Engineer: The target is a thioesterase domain-containing protein from Hyphomicrobiales.

Target sequence: MAERSMNEVTRTVEMNVPFRDVDMNGQVFLGSYISYAESVLATFWSSRPQLEDEPLYIASKLTCILHRPLHYDERVVFTASVDKIGVRSVGFIIAADIGDERSAEVEIILQARSREDRSPVPLPEDTRDWLYGFVD

Starting minibinder: FSNPNIVEIKAEVEIDGNTVKITITIDAKTGRVKVEAEVKDVKSLARLYRLVDELYEEALQRL

Backbone model:
């Protein structure tokens, strides 16, 4: 199993919570967690093998679990990983950690669809092979 | 005071002509929050984020 572009793949994003993303109590808006996770996933996903005529990838399910609120000016690390690889779908986990403490997990499931009629289609083999490099 | 520890709000809304189902569950005892969204062919999730925040605020009012 080879990770041909591991040094170019961004799985982890470190950030400080900006003031504009917190409510009056200094806690991050719940929607902001989801937005951060989606952005981290988008960056990670963009590193997949570029294939002609690849399927459309459509988010079908999103789950966010908040264990500990993230507060203004805290330093958070988001880490993307592949949770499970189906025939026609892939599930990702984006974890938000402050030091050793888990603040949140976001699961995002993408479904592969035909560009012609939007019907479910199998993941391309090269894409599946690439994804297996990130299963934890 | 004493109340149920679990509050759940469900909403079904249309985004980009597609139905989005959102469930927010709050465990008042632990503070744990769970958001589940079933999404179909939507072009952007930005409206979802705002809806999640609105529903979360409503759920807090029911505690």
């Amino acid at each position: 199993m080879a990770e041909r572009s591991m040094n170019e793949v961004t799985r982890t994003v470190e950030m400080n919570v900006p003031f504009r993303d917190v409510d009056m109590n200094g806690q991050v808006f719940l929607g902001s967690y989801i937005s951060y996770a989606e952005s981290v996933l988008a960056t990670f996903w963009s590193s997949r093998p570029q294939l002609e005529d690849e399927p459309l990838y459509i988010a079908s399910k999103l789950t966010c679990i908040l264990h500990r609120p993230l507060h203004y000016d805290e330093r958070v690390v988001f880490t993307a990983s592949v949770d499970k690889i189906g025939v026609r779908s892939v599930g990702f986990i984006i974890a938000a950690d402050i030091g050793d403490e888990r603040s949140a997990e976001v699961e995002i499931i993408l479904q592969a669809r035909s560009r012609e009629d939007r019907s479910p289609v199998p993941l391309p083999e090269d894409t599946r092979d690439w994804l297996y490099g990130f299963v934890d | 005071f004493s109340n149920p520890n679990i509050v759940e709000i469900k909403a079904e809304v249309e985004i980009d002509g597609n139905t989005v189902k959102i469930t927010i569950t709050i465990d008042a005892k632990t503070g744990r929050v769970k958001v589940e969204a079933e999404v179909k062919d939507v072009k952007s999730l930005a409206r979802l984020y705002r809806l999640v925040d609105e529903l979360y605020e409503e759920a807090l009012q029911r505690l």

Analyst: Nothing here is measured in an assay; all structures and effects on binding are model predictions.

Engineer: For the first round, does A37G reduce binding to the target?

Analyst: Yes, predicted binding falls. Binder Ala37, in the third strand, makes a backbone hydrogen bond with target Leu62, and glycine keeps it. Binder Val35 gains contact with target Cys64, but binder Asp41 loses its salt bridge to target Arg118. Glycine's flexibility may loosen the strand.

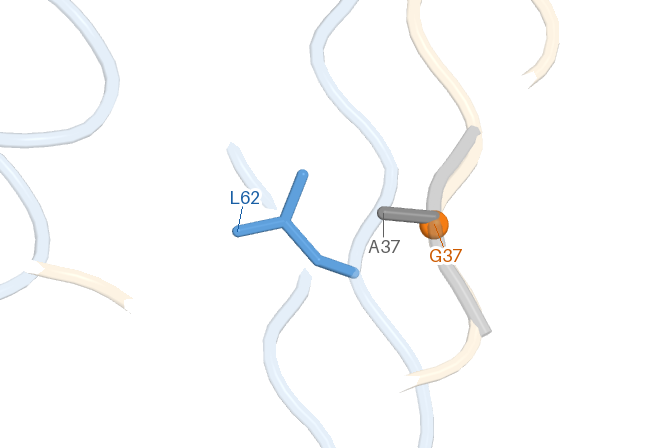
A37G beside target Leu62, with the old side chain in gray, the new one in orange and target residues in blue. These views use one predicted model apiece and draw its polar contacts as dashes; the text follows the consensus of the predictions, so the two can differ.

Engineer: Does Y56N reduce the binder's affinity for the target?

Analyst: Yes, it lowers the predicted affinity. Tyr56, on the binder's helix, rests against target Leu30. Asparagine still touches that leucine, but a small polar group probably covers it less well than an aromatic ring. The binder's Asp41 salt bridge also disappears.

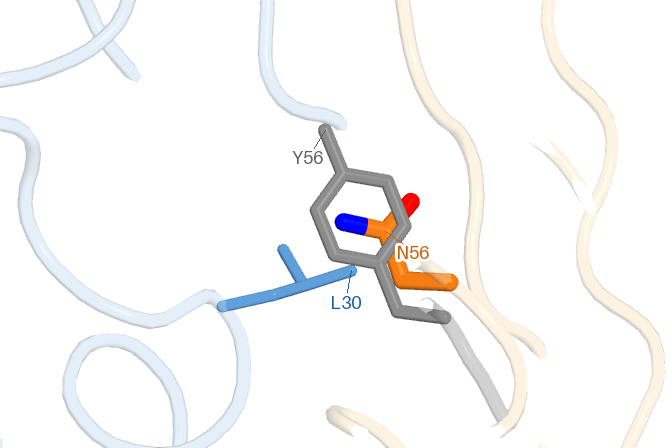
Y56N shown with target Leu30.

Engineer: Should I prioritize V35H when choosing which binders to make?

Analyst: No, deprioritize it; computed binding falls. Val35, in the binder's third strand, touches target Leu30 and bonds to the backbone of target Cys64. Histidine keeps both and adds packing against target Ile34 and Cys64. Binder Glu36 gains a salt bridge to target Lys61, while binder Val52 loses target Ile34. Despite the added contacts, a polar ring seems ill suited to these hydrophobic surroundings.

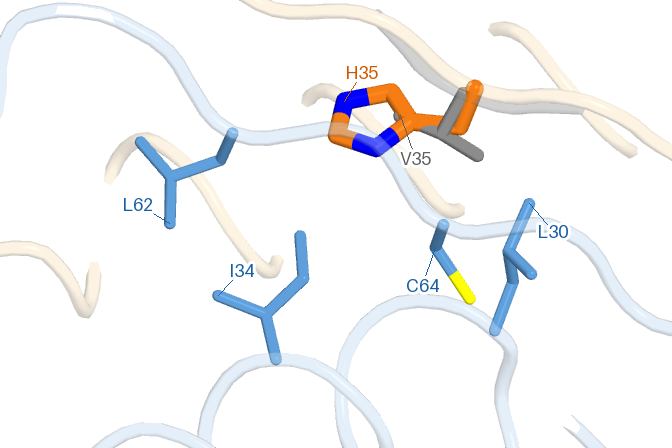
V35H among target Leu30, Ile34, Leu62 and Cys64.

Engineer: Does D53F weaken binding?

Analyst: Yes, the predicted drop is large. Asp53, on the binder's helix, lies against target Phe29 and hydrogen-bonds to the backbone of target Leu30 and Gly31. That suggests a carboxylate capping the start of a target helix, which phenylalanine cannot do. The mutant has no reliable modelled placement, so its contacts are unknown.

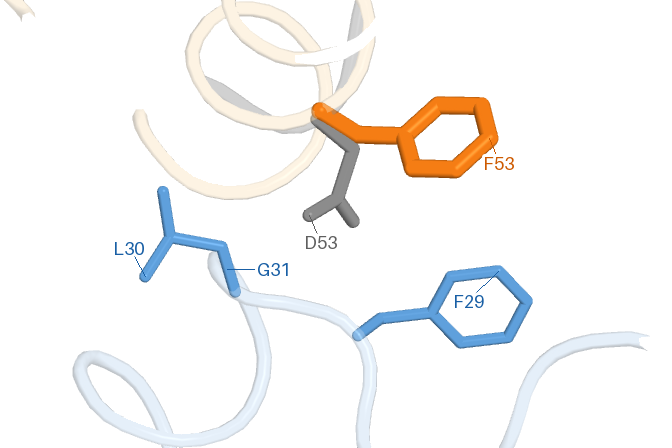
D53F with target Phe29, Leu30 and Gly31.

Engineer: Does L45F cost any affinity?

Analyst: No, predicted affinity stays about level. Leu45, in a binder loop, only grazes target Glu38 and Leu62. Phenylalanine settles against target Glu38 and Ala59, while binder Val33 loses contact with target Leu30. The gain and loss may cancel, and the starting design remains the baseline.

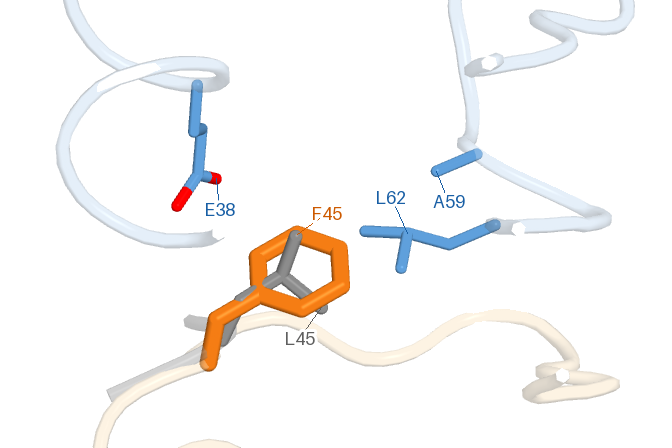
L45F near target Glu38, Ala59 and Leu62.

Engineer: Should A37E be a priority?

Analyst: No, binding is expected to fall. Glutamate keeps alanine's backbone bond and adds side-chain contact with target Leu62, and binder Tyr49 gains packing against target Glu38. However, binder Val33 and Val52 lose target Leu30 and Ile34, respectively. A charge beside a hydrophobic patch plausibly disturbs the fit.

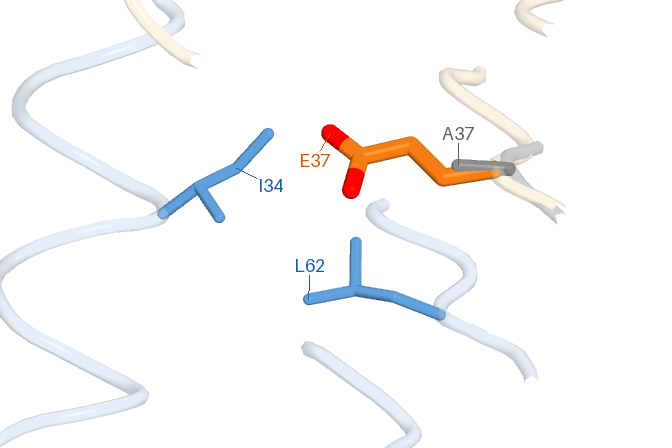
A37E alongside target Ile34 and Leu62.

Engineer: Does A37V, at the same position, reduce binding?

Analyst: No, modelled binding holds about steady. Valine retains the backbone bond and adds nonpolar contact with target Leu62. It suits a strand and carries no charge, but the extra contact seems too modest to matter, so the baseline stays.

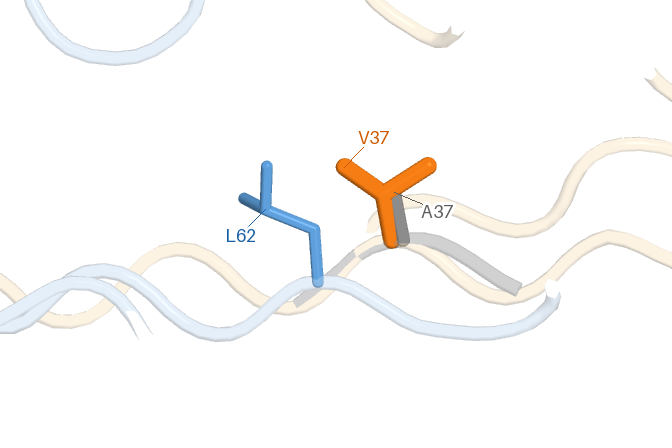
A37V next to target Leu62.

Engineer: Does V52E lower the affinity?

Analyst: Yes, predicted affinity falls sharply. Val52, on the binder's helix, sits against target Leu30 and Ile34. With glutamate, no dependable binding arrangement emerges. The likely cause is the cost of burying a carboxylate between hydrophobic side chains.

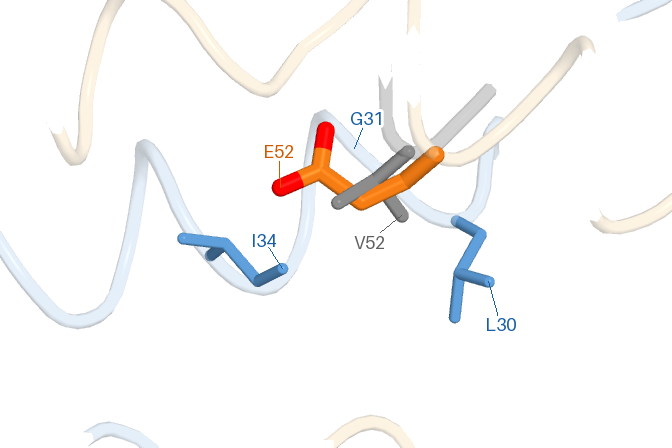
V52E with target Leu30, Gly31 and Ile34.

Engineer: Is S2P worth prioritizing?

Analyst: There is no particular reason to; predicted binding is essentially unchanged. The position lies in a loop at the binder's N-terminus, where neither serine nor proline makes lasting contact with the target. It is not carried forward.

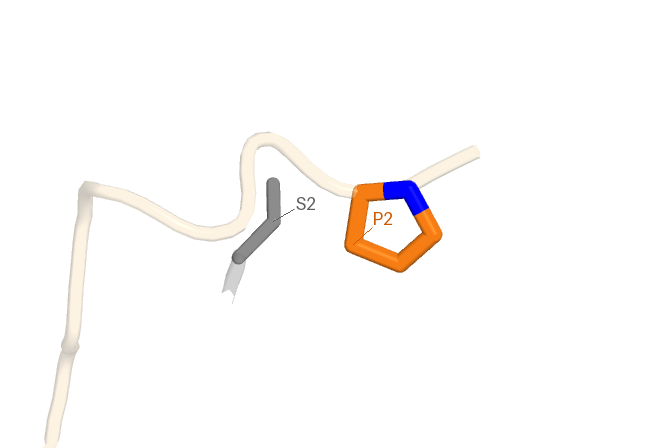
S2P, with the old binder overlaid on the new pose and no target residue near enough to draw.

Engineer: Does V35L reduce binding?

Analyst: No, it increases predicted binding and becomes the baseline. Where valine touched target Leu30, leucine contacts target Ile34, Leu62 and Cys64, preserving the backbone bond to Cys64. Binder Val33 loses target Leu30. Leucine appears to fill the space between the target's helix and strand without histidine's polarity.

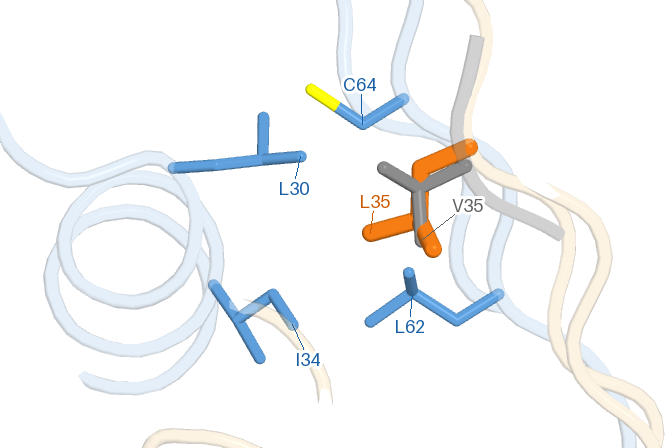
V35L amid target Leu30, Ile34, Leu62 and Cys64.

Engineer: On that baseline, does V42I reduce affinity?

Analyst: No, it leaves computed affinity about as is. Val42, in a binder loop, just brushes target Ile58 and Ala59, and isoleucine makes no persistent contact. There seems to be little here for an extra methylene to grip, and the baseline keeps valine.

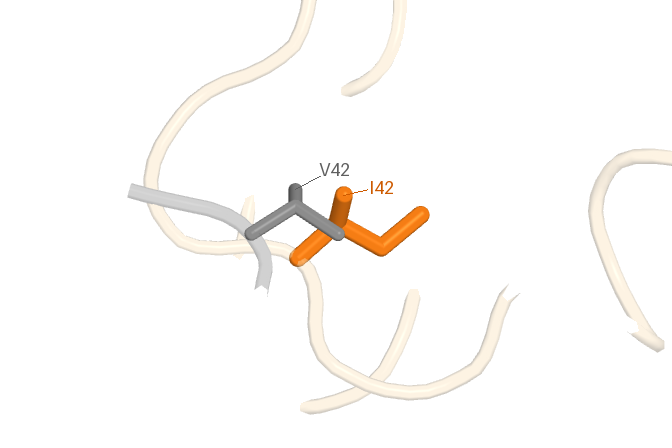
V42I, with no target residue close enough to be drawn.

Engineer: Should I prioritize V39M?

Analyst: Yes, predicted binding rises by a large margin, and it joins V35L in the baseline. In the binder's third strand, both valine and methionine lie against target Ala59 and Ser60 and bond to the Ser60 backbone. The new contact is a salt bridge from binder Asp41 to target Arg113. The longer side chain may seat this end of the strand better, though the contacts don't fully explain so large a gain.

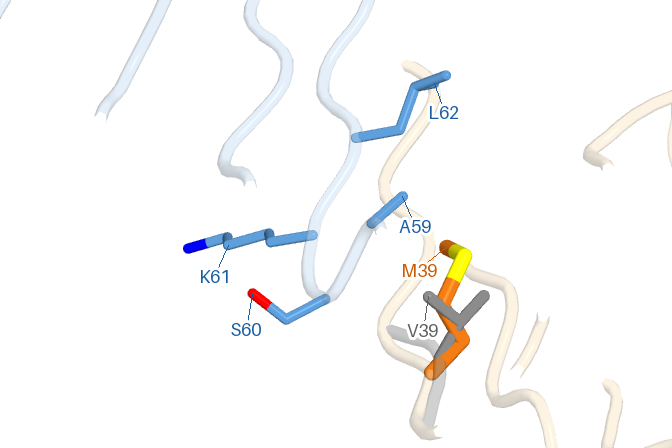
V39M along target Ala59, Ser60, Lys61 and Leu62.

Engineer: Does L35M reduce binding?

Analyst: Yes, modelled binding falls. Methionine keeps leucine's contacts with target Ile34 and Cys64, including the backbone bond, but trades target Leu62 for Leu30. Binder Glu36 and Met39 pick up target Thr63 and Leu62, respectively, while binder Leu45 loses target Ile34. Being hydrophobic is apparently not enough; leucine's branched shape may fit better, and it stays.

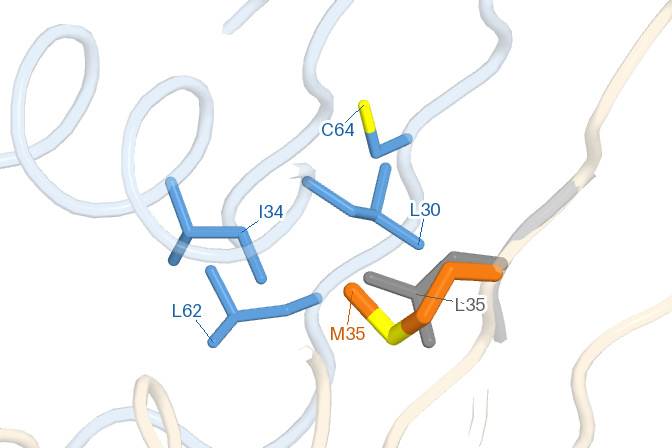
L35M surrounded by target Leu30, Ile34, Leu62 and Cys64.

Engineer: Does D41Q reduce the binder's affinity?

Analyst: Yes, affinity is predicted to drop. Asp41, in the loop after the binder's third strand, forms a salt bridge with target Arg113. Neutral glutamine only skims target Ile58, Arg113 and Arg118. This suggests that the arginines favor a negative charge here.

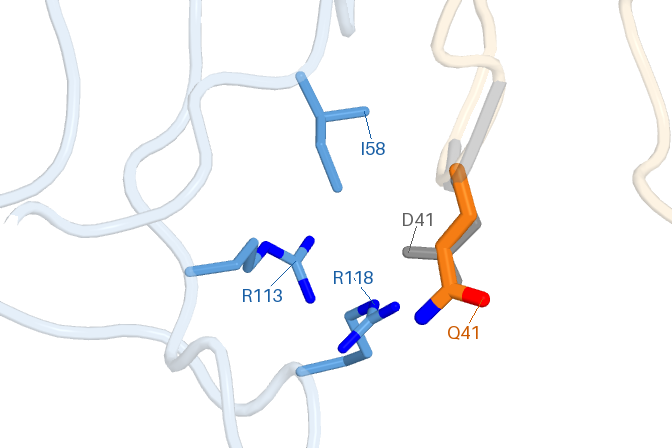
D41Q near target Ile58, Arg113 and Arg118.

Engineer: With Leu35 and Met39 now in the binder, should I prioritize A37E?

Analyst: No, the predicted loss is large this time. Glutamate again keeps the backbone bond and touches target Leu62, but binder Asp41 loses its salt bridge to target Arg113. The acid is unfavorable in both backgrounds, consistent with a site that tolerates charge poorly.

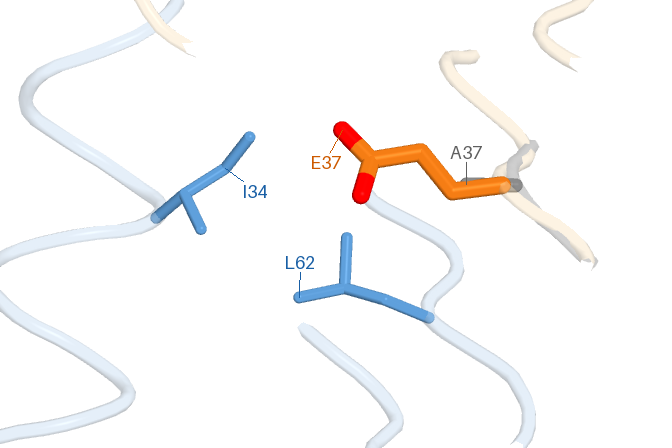
A37E shown with target Ile34 and Leu62.

Engineer: Does A37L reduce binding?

Analyst: No, predicted binding increases, and this becomes the baseline. Leucine keeps alanine's backbone bond and nestles against target Ile34 and Leu62. Binder Leu35 gives up target Leu62, while binder Ile24 gains target Leu30. Leucine reaches Ile34, which valine did not, so nonpolar reach may be what counts, although valine appeared only in the starting background.

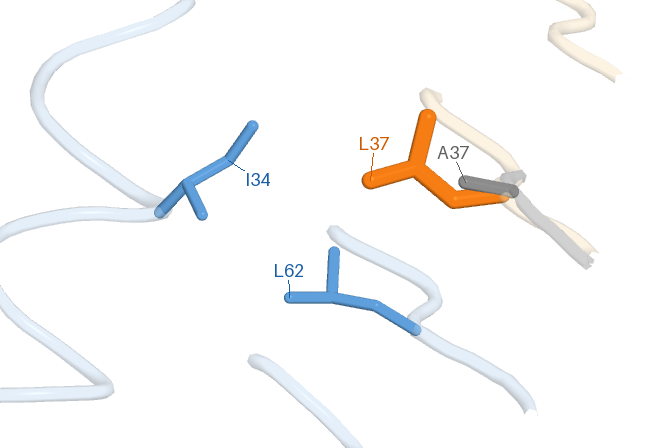
A37L beside target Ile34 and Leu62.

Engineer: Which design is best overall?

Analyst: The one carrying V35L+A37L+V39M. It is predicted to bind far better than the start, with a confidently modelled interface.

Final sequence: FSNPNIVEIKAEVEIDGNTVKITITIDAKTGRVKLELEMKDVKSLARLYRLVDELYEEALQRL

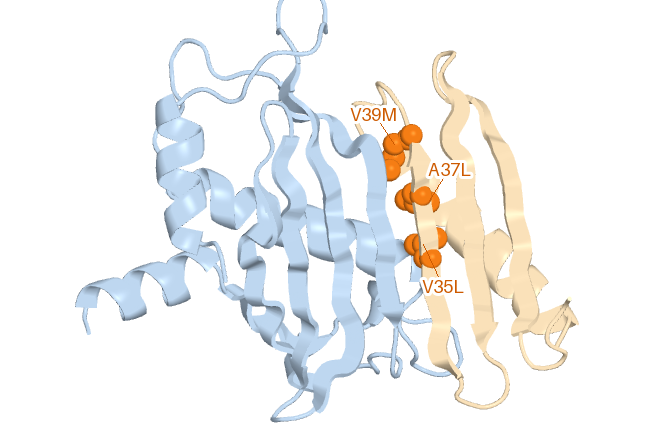
The whole final complex, with the target in pale blue, the binder in pale orange and side chains that differ from the start as orange spheres.

Engineer: So what does this target want from a binder?

Analyst: The predictions favor a strand paired with the target's own, with binder positions 33, 35, 37 and 39 bonding to the backbone of target Leu66, Cys64, Leu62 and Ser60. Leucine is preferred at binder positions 35 and 37, against the hydrophobic patch around target Ile34, and methionine at 39, over target Ala59 and Ser60.

On the binder's helix, they favor keeping nonpolar Val52 and aromatic Tyr56 against target Leu30, and Asp53 bonded to the backbone of target Leu30 and Gly31. Binder Tyr49 lies along that target helix and hydrogen-bonds to target Glu38, though no round tests it. Binder position 41 does better with an acid facing the target's arginines.

The predictions argue against charged or polar side chains in the hydrophobic patch, glycine at binder position 37, and giving up the aspartate at 41 or 53. The mutations at binder loop positions 2, 42 and 45 make little predicted difference.